# Designing a minibinder against a DUF924 domain-containing protein

Target sequence: MSSPRDILNFWFAEGMQTFRAAWFKRDDAFDAEIRQHFGNLVVPAREGALDAWAETPEGALALLLLLDQFPRNLFRGSPEAFASDAHARQVARRAVLERRHDLAMGTVARSFFYLPFEHGEAMEDQNLSVALFEGLRDDAASRAPGGTIDYAWRHWLVIHRFGRFPHRNKVLGRTDTPDETLYLARPDAGF

Starting binder: MIIDVERDGDNTVTIRLRDDDTGDLHVFTFYWDGNTLHIYVVVTSDDDDDDDDVVETHQTFRRRR

The two are predicted to dock like this:
């Protein structure tokens, strides 16, 4: 059975503080590896069977990848990509705000504790997201244009304006408002 | 767009952000008080010359242990 260490060794194969393009750009080979090695954990994680992993910083990070990241790789174009987002936010709230497991990590790995909040469609979660990402501002890459802080504020602005992510509307069967249609025509829509 | 970032000690950050679509000014204060994160947001609406609407919200996230 795969462990938290196996997930972290895979996701951070190039080092815990090394960015990997496959995290945020579609990569079919990367997705296939996730399915092959960890696909059997995604539904158990969604159902709460792995919540005990969150007792340690490494276990919490691995669980958050299973809840918030892997579904996006495995279920592209499906509502299932988002199905465990609320659970991921619950795990992240405890891990970050109650336990400070995020502080055991360097900047790159730490950001994956905060991404569940960035993915939320509630302003409370978005406020929390930008507050936490702003804690990374000492890192030059994080505060640069196109860095993680910049992307956190971009998400905040979208939820502030629309109350939801318009780029999810098609996948979720939601009808665009006229303002969302204009937004979605922009080259930077959907991040 | 972010207009200004200001730090006060190790535990407080103030962000001033203008919403380019509405012209609203958002002032965020993020403050850790030990195990409690405080988020203050003050929004100033500048839609007419006589009345700037001010909306304030305060969220707290407290460590339970």
């Amino acid at each position: 059975m795969s462990s938290p260490r196996d997930i972290l060794n895979f996701w951070f194969a190039e080092g815990m503080q090394t960015f990997r393009a496959a995290w945020f750009k579609r990569d079919d080979a990367f997705d296939a590896e996730i399915r092959q090695h960890f696909g059997n954990l995604v539904v158990p994680a969604r159902e709460g069977a792995l919540d005990a992993w969150a007792e340690t910083p490494e276990g919490a990070l691995a669980l958050l990848l299973l809840l918030d990241q892997f579904p996006r790789n495995l279920f592209r174009g499906s509502p299932e990509a988002f199905a465990s987002d609320a659970h991921a936010r619950q795990v992240a709230r405890r891990a970050v705000l109650e336990r400070r497991h995020d502080l055991a990590m360097g900047t790159v790995a730490r950001s994956f504790f905060y991404l569940p909040f960035e993915h939320g469609e509630a302003m409370e979660d978005q406020n929390l997201s930008v507050a936490l990402f702003e804690g990374l501002r000492d890192d030059a890459a994080s505060r640069a244009p196109g860095g993680t802080i910049d992307y956190a504020w971009r998400h905040w602005l979208v939820i502030h304006r629309f109350g939801r992510f318009p780029h999810r509307n098609k996948v979720l069967g939601r009808t665009d408002t006229p303002d969302e249609t204009l937004y979605l025509a922009r080259p930077d829509a959907g991040f | 767009m972010i207009i200004d970032v200001e730090r006060d000690g190790d535990n407080t950050v103030t962000i001033r952000l203008r919403d380019d679509d509405t012209g609203d000014l958002h002032v965020f204060t993020f403050y850790w008080d030990g195990n409690t994160l405080h988020i203050y947001v003050v929004v100033t609406s500048d839609d007419d010359d006589d009345d700037d609407d001010v909306v304030e919200t305060h969220q707290t996230f407290r460590r339970r242990r």

All structures and outcomes here are a model's predictions, unverified by experiment.

## 1. L17I/F61H

Binder Leu17 rests on target Trp153, and binder Phe61 on target Arg93, Leu97, Glu124 and Leu128. What would you expect from L17I/F61H?

Expect much weaker predicted binding than for the parent, meaning the best design so far. The model cannot place this variant reliably. Polar histidine may suit the two leucines poorly, though either change could be responsible.

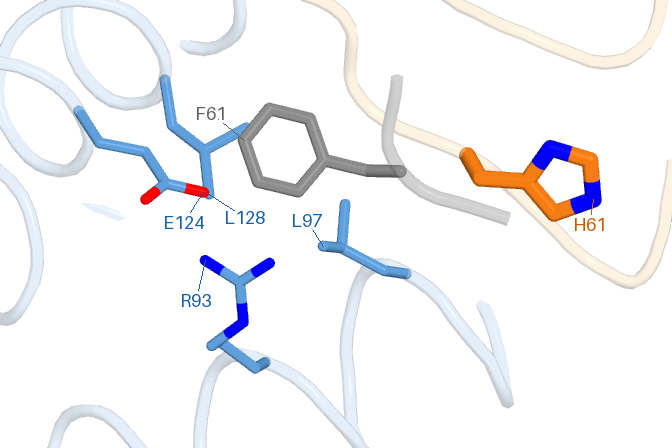
F61H beside target Arg93, Leu97, Glu124 and Leu128, with the old side chain gray, the new one orange and target residues blue. Only one of the repeated predictions is pictured each time, with dashes for its possible hydrogen bonds; only those that persist from model to model count as bonds in the text.

## 2. L17R/F30L

Binder Leu17 and Phe30 share target Trp153, and Phe30 also meets Val130, Ala131 and Glu134. True or false: L17R/F30L strengthens binding.

False; predicted binding weakens, and the binder's position becomes uncertain. Adding charge and removing a ring could each disturb this largely nonpolar patch.

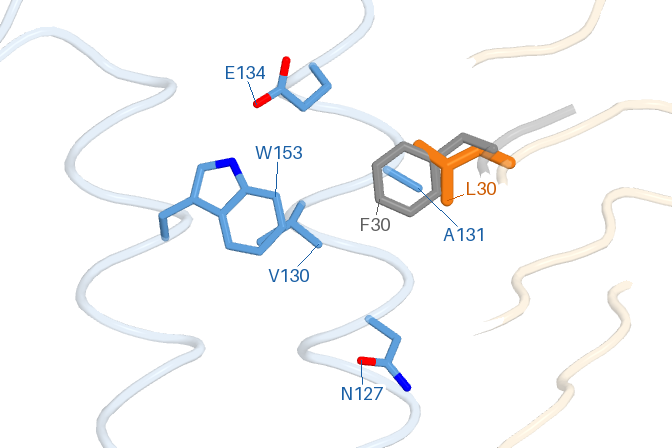
F30L with target Val130, Ala131, Glu134 and Trp153.

## 3. L37M/F61M

Binder Leu37 grazes target Leu97, Leu128, Ala131 and Leu132, while binder Phe61 lies against the first two. Which way does L37M/F61M move binding?

Sharply downward, the model predicts, with no dependable arrangement of the complex. Methionine is nonpolar but flexible, so greasiness alone may not be enough here.

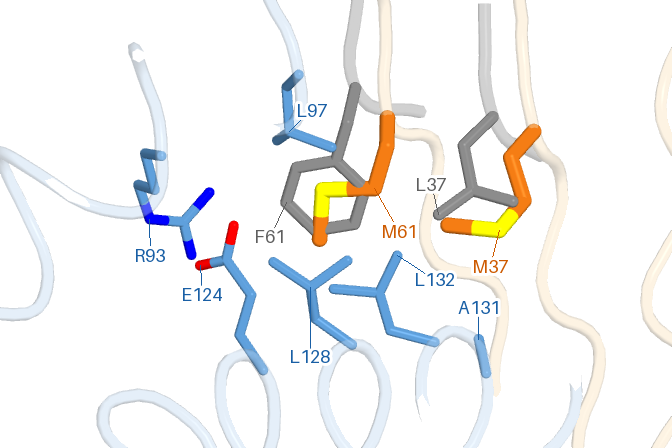
L37M/F61M with target Arg93, Leu97, Leu128 and Ala131.

## 4. I2L/R63H

Binder Ile2 touches target Trp153, and binder Arg63 lies against target Glu98, hydrogen bonding to its backbone. Is I2L/R63H worse than the parent?

Yes, it is predicted to be worse. Histidine may lack arginine's reach, but the modelled complex is too uncertain to show which change matters.

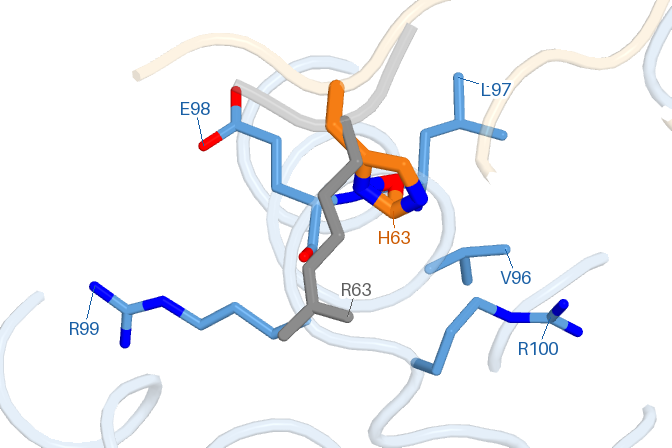
R63H with target Leu97, Glu98 and Arg100.

## 5. F30L/F61L

Binder Phe30 covers the target around Ala131 and Trp153, and binder Phe61 around Leu97 and Leu128. Does F30L/F61L improve binding, or is it a liability?

It is a large predicted liability, leaving no trustworthy placement. All three variants replacing Phe61 fare very badly, which suggests its ring matters, although none changes it alone.

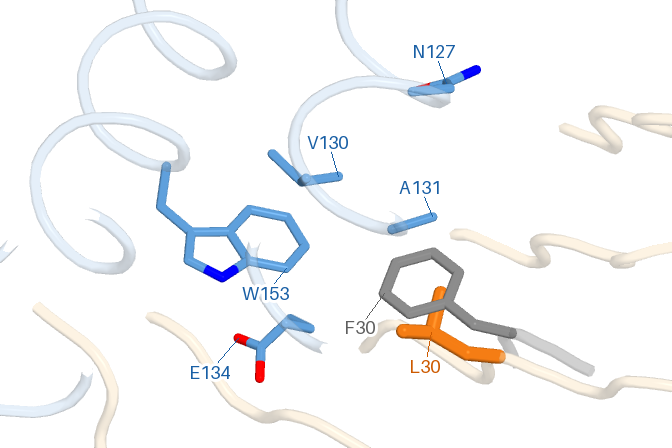
F30L with target Val130, Ala131, Glu134 and Trp153.

## 6. D21R/F28M/R64H

Binder Asp21 and Arg64 form salt bridges with target Arg161 and Glu98, respectively; binder Phe28 contacts target Trp153 and Trp156. What would you expect from D21R/F28M/R64H?

Expect weaker modelled binding. Where the binder sits is unclear, but reversing the charge near Arg161 plausibly turns attraction into repulsion. The other changes may contribute.

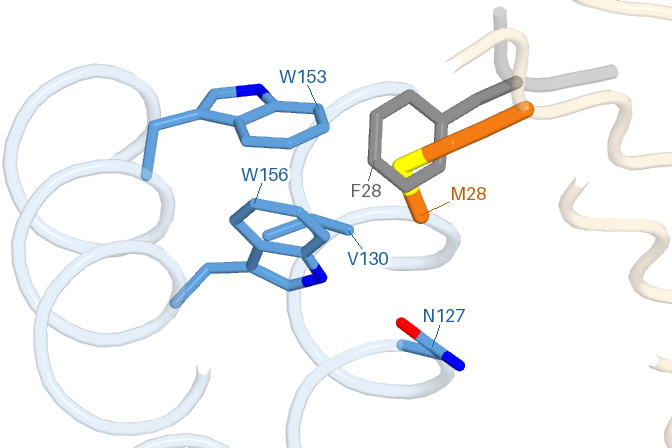
F28M with target Trp153 and Trp156.

## 7. H26F

Binder His26 lies against target Trp156 and His160. True or false: H26F strengthens binding.

True, predicted binding improves, and this becomes the parent. Phe26 keeps both contacts and adds target Leu157, probably because a nonpolar ring suits that surface. Nearby, binder Phe28 gains target Asn127 and Val130, while binder Phe30 loses Val130 and Trp153.

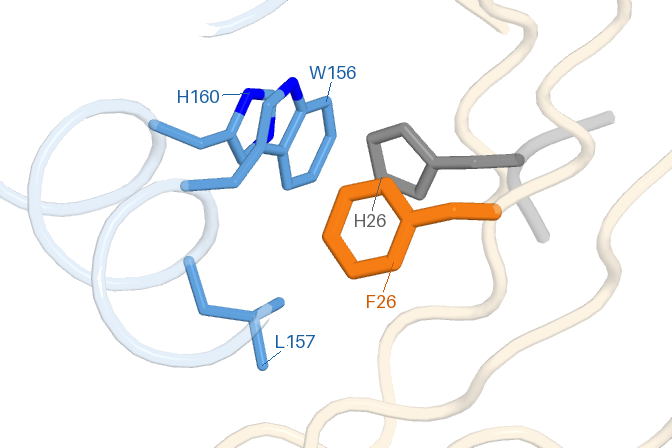
H26F with target Trp156, Leu157 and His160.

## 8. I15V/F28V

Binder Ile15 touches target Glu134 and Trp153; binder Phe28 now spans target Asn127, Val130, Trp153 and Trp156. In which direction does I15V/F28V shift binding?

Steeply upward in the prediction, so both changes carry forward. Val15 keeps its partners, Val28 keeps only the tryptophans, and binder Phe30 regains Val130 and Trp153. The smaller side chains may relieve crowding and let Phe30 settle.

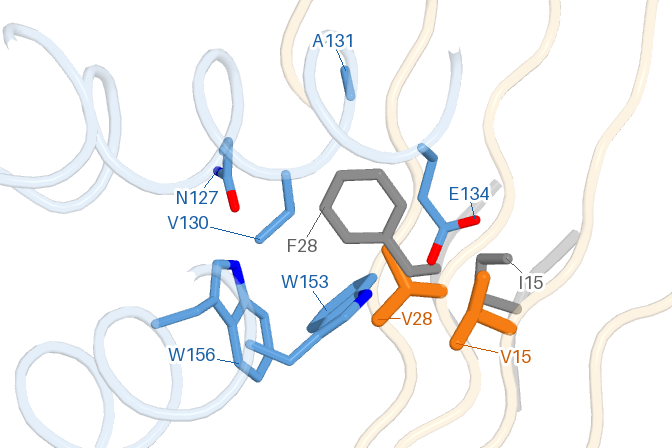
I15V/F28V with target Val130, Glu134, Trp153 and Trp156.

## 9. V13R/R64S

Binder Val13 has no lasting target contact. Binder Arg64 touches target Glu98 and makes backbone hydrogen bonds with Leu97 and Arg100. Is V13R/R64S worse than the parent?

No, the predictions are comparable, and the parent stays. Ser64 keeps the Leu97 bond and trades the Arg100 bond for one to Glu98's backbone. Arg13 bonds to target Glu134's backbone but approaches the like-charged Arg137, so gains and costs may cancel.

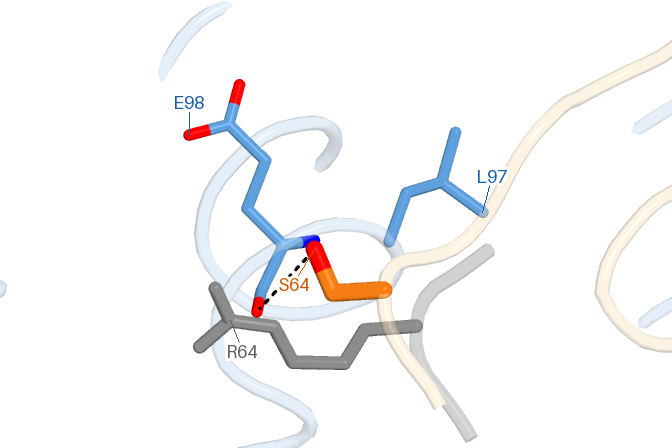
R64S with target Leu97 and Glu98.

## 10. I3L/V43T/R64N

Binder Ile3 makes no steady contact, Val43 brushes target His160, and Arg64 sits along target Leu97, Glu98 and Arg100. Is I3L/V43T/R64N an improvement or a liability?

It improves predicted binding and becomes the parent. Leu3 and Thr43 add no contacts, while Asn64 keeps the Leu97 bond and hydrogen bonds to Glu98's backbone. Serine did the same, so contacts alone do not explain the gain.

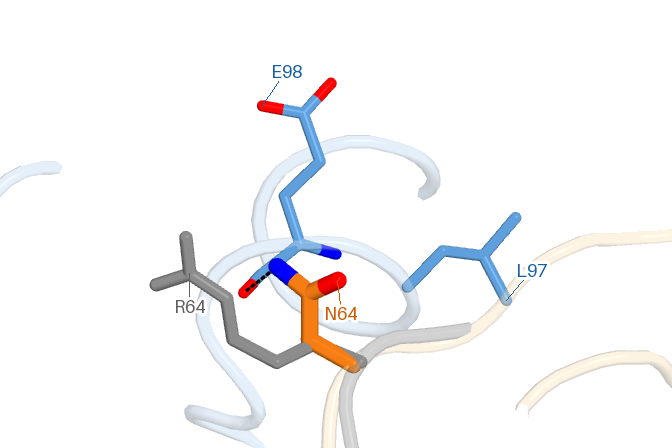
R64N with target Leu97 and Glu98.

## 11. V5D/V28I

Binder Val5 leans on target Arg137, and binder Val28 on target Trp153 and Trp156. What would you expect from V5D/V28I?

Expect weaker computed binding. Asp5 forms a salt bridge with Arg137 but also nears the negative target Glu134. Ile28 keeps both tryptophans, while binder Gln59 loses its bond to target Glu124's backbone. Repulsion or extra bulk could outweigh the new bridge.

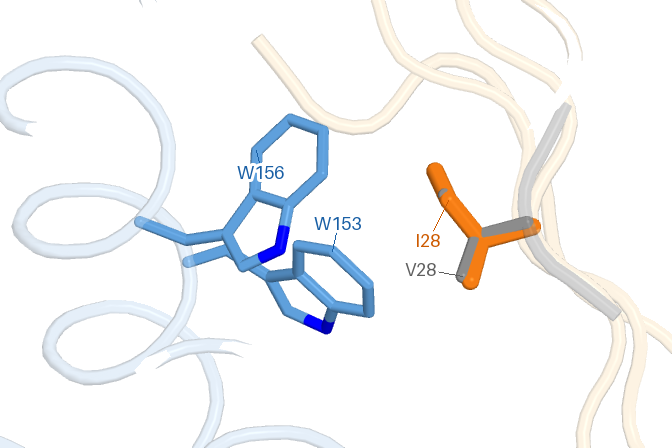
V28I with target Trp153 and Trp156.

## 12. R7Q/F26H

Binder Arg7 only skims target Asp138, while binder Phe26 contacts target Trp156, Leu157 and His160. True or false: R7Q/F26H strengthens binding.

False; predicted binding is essentially unchanged, and the parent stays. Gln7 has no steady partner and His26 loses Leu157, but binder Thr43 gains a hydrogen bond to His160. That may compensate, suggesting phenylalanine's advantage depends on its neighbors.

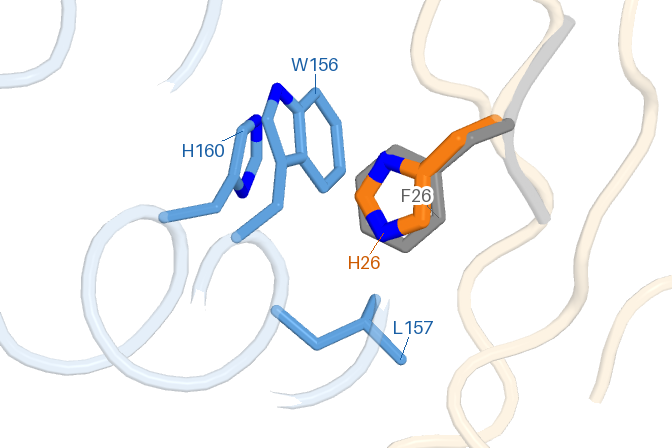
F26H with target Trp156, Leu157 and His160.

## 13. R18A/V41E/R65T

Binder Arg18 and Arg65 lightly touch target Leu157 and Arg100, respectively, and binder Val41 rests on target Trp156. Which way does R18A/V41E/R65T move binding?

Downward, by prediction. Ala18 still grazes Leu157, Thr65 loses contact, and Glu41 keeps Trp156 while hydrogen bonding to target His160. Partly burying a charge beside tryptophan may cost more than that bond returns, though the lost arginines could also matter.

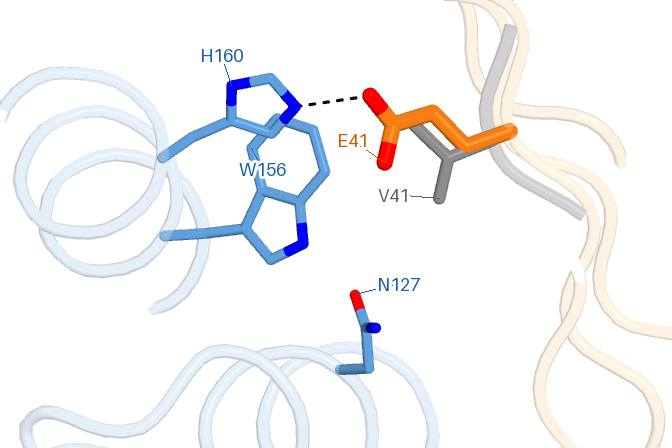
V41E with target Asn127, Trp156 and His160.

## 14. R7L/N64K

Binder Arg7 is at the fringe of target Asp138, and binder Asn64 bonds to the backbones of target Leu97 and Glu98. Is R7L/N64K worse than the parent?

Yes, the model rates it worse. Leu7 finds no partner, and Lys64 loses the Glu98 hydrogen bond without forming a salt bridge. A short polar side chain may fit better at 64, although an exposed leucine could also hurt.

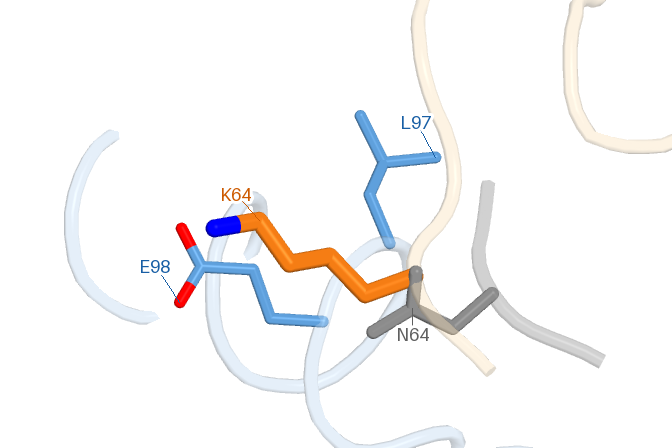
N64K with target Leu97 and Glu98.

## 15. F30Y

Binder Phe30 sits among target Val130, Ala131, Glu134 and Trp153. Does F30Y help, or is it a liability?

It is a predicted liability. Tyr30 keeps only Ala131 and Trp153, and binder Gln59 loses its bond to target Glu124's backbone. The added hydroxyl probably fits this snug site poorly and nudges the binder aside.

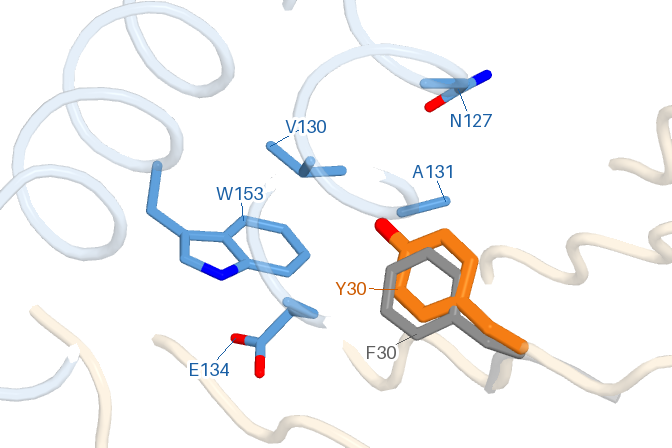
F30Y with target Val130, Ala131, Glu134 and Trp153.

## 16. V15I/L17I

Binder Val15 contacts target Glu134 and Trp153, and binder Leu17 contacts Trp153 and Leu157. What would you expect from V15I/L17I?

Expect roughly unchanged predicted binding; the parent stays. Both isoleucines keep the same partners. This tolerance hints that F28V drove the gain in variant 8, and F61H the loss in variant 1.

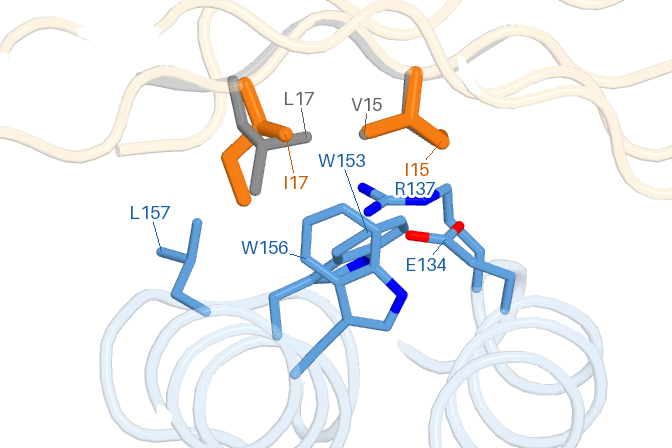
V15I/L17I with target Glu134, Trp153 and Leu157.

## 17. V5A/V28T/I39P

Binder Val5 touches target Arg137, Val28 the target's Trp153 and Trp156, and Ile39 target Asn127. True or false: V5A/V28T/I39P strengthens binding.

False; modelled binding is far weaker. All three positions keep their partners, though binder Gln59 again loses its Glu124 hydrogen bond. Proline may distort its strand, and threonine puts a hydroxyl beside the tryptophans; neither effect is isolated.

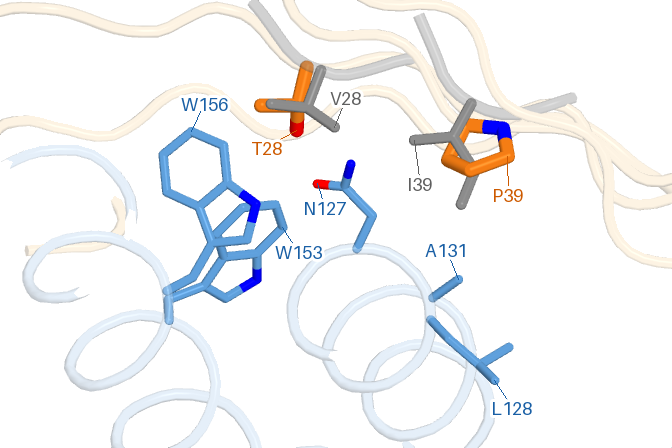
V28T/I39P with target Asn127, Trp153 and Trp156.

## What does this target want from a binder?

The best design is variant 10, carrying I3L/I15V/H26F/F28V/V43T/R64N. Its predicted binding is far better than the starting binder's, and its interface is modelled with confidence.

Final binder: MILDVERDGDNTVTVRLRDDDTGDLFVVTFYWDGNTLHIYVVTTSDDDDDDDDVVETHQTFRRNR

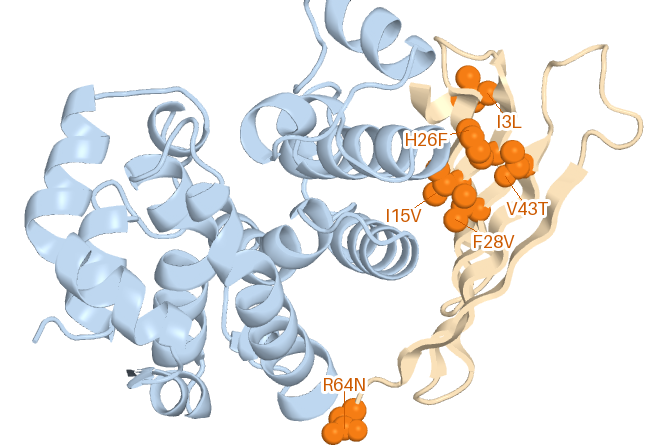
The final complex, with the target pale blue, the binder pale orange and side chains that differ from the start as orange spheres.

The predictions favor nonpolar strands laid across the target's helices, especially Trp153 and Trp156. Binder Ile2, Val15, Leu17, Val28 and Val41 supply aliphatic cover, with compact valine preferred at 28 and isoleucine tolerated at 15 and 17. Phenylalanine suits 30, beside target Val130 and Ala131, and apparently 61, beside target Arg93 and Leu128. It also suits 26, although histidine can serve there in some settings.

Around this core, the favored design pairs binder Asp21 with target Arg161 and Arg186, and binder Gln59 with target Glu124 and Asn127. A short polar residue at 64 hydrogen bonds to the target backbone at Leu97 and Glu98.

The predictions argue against tyrosine at 30 and, less directly, against replacing Phe61, putting proline in a strand, or adding charges at 5, 17 or 41. A new salt bridge or hydrogen bond does not by itself mean better predicted binding.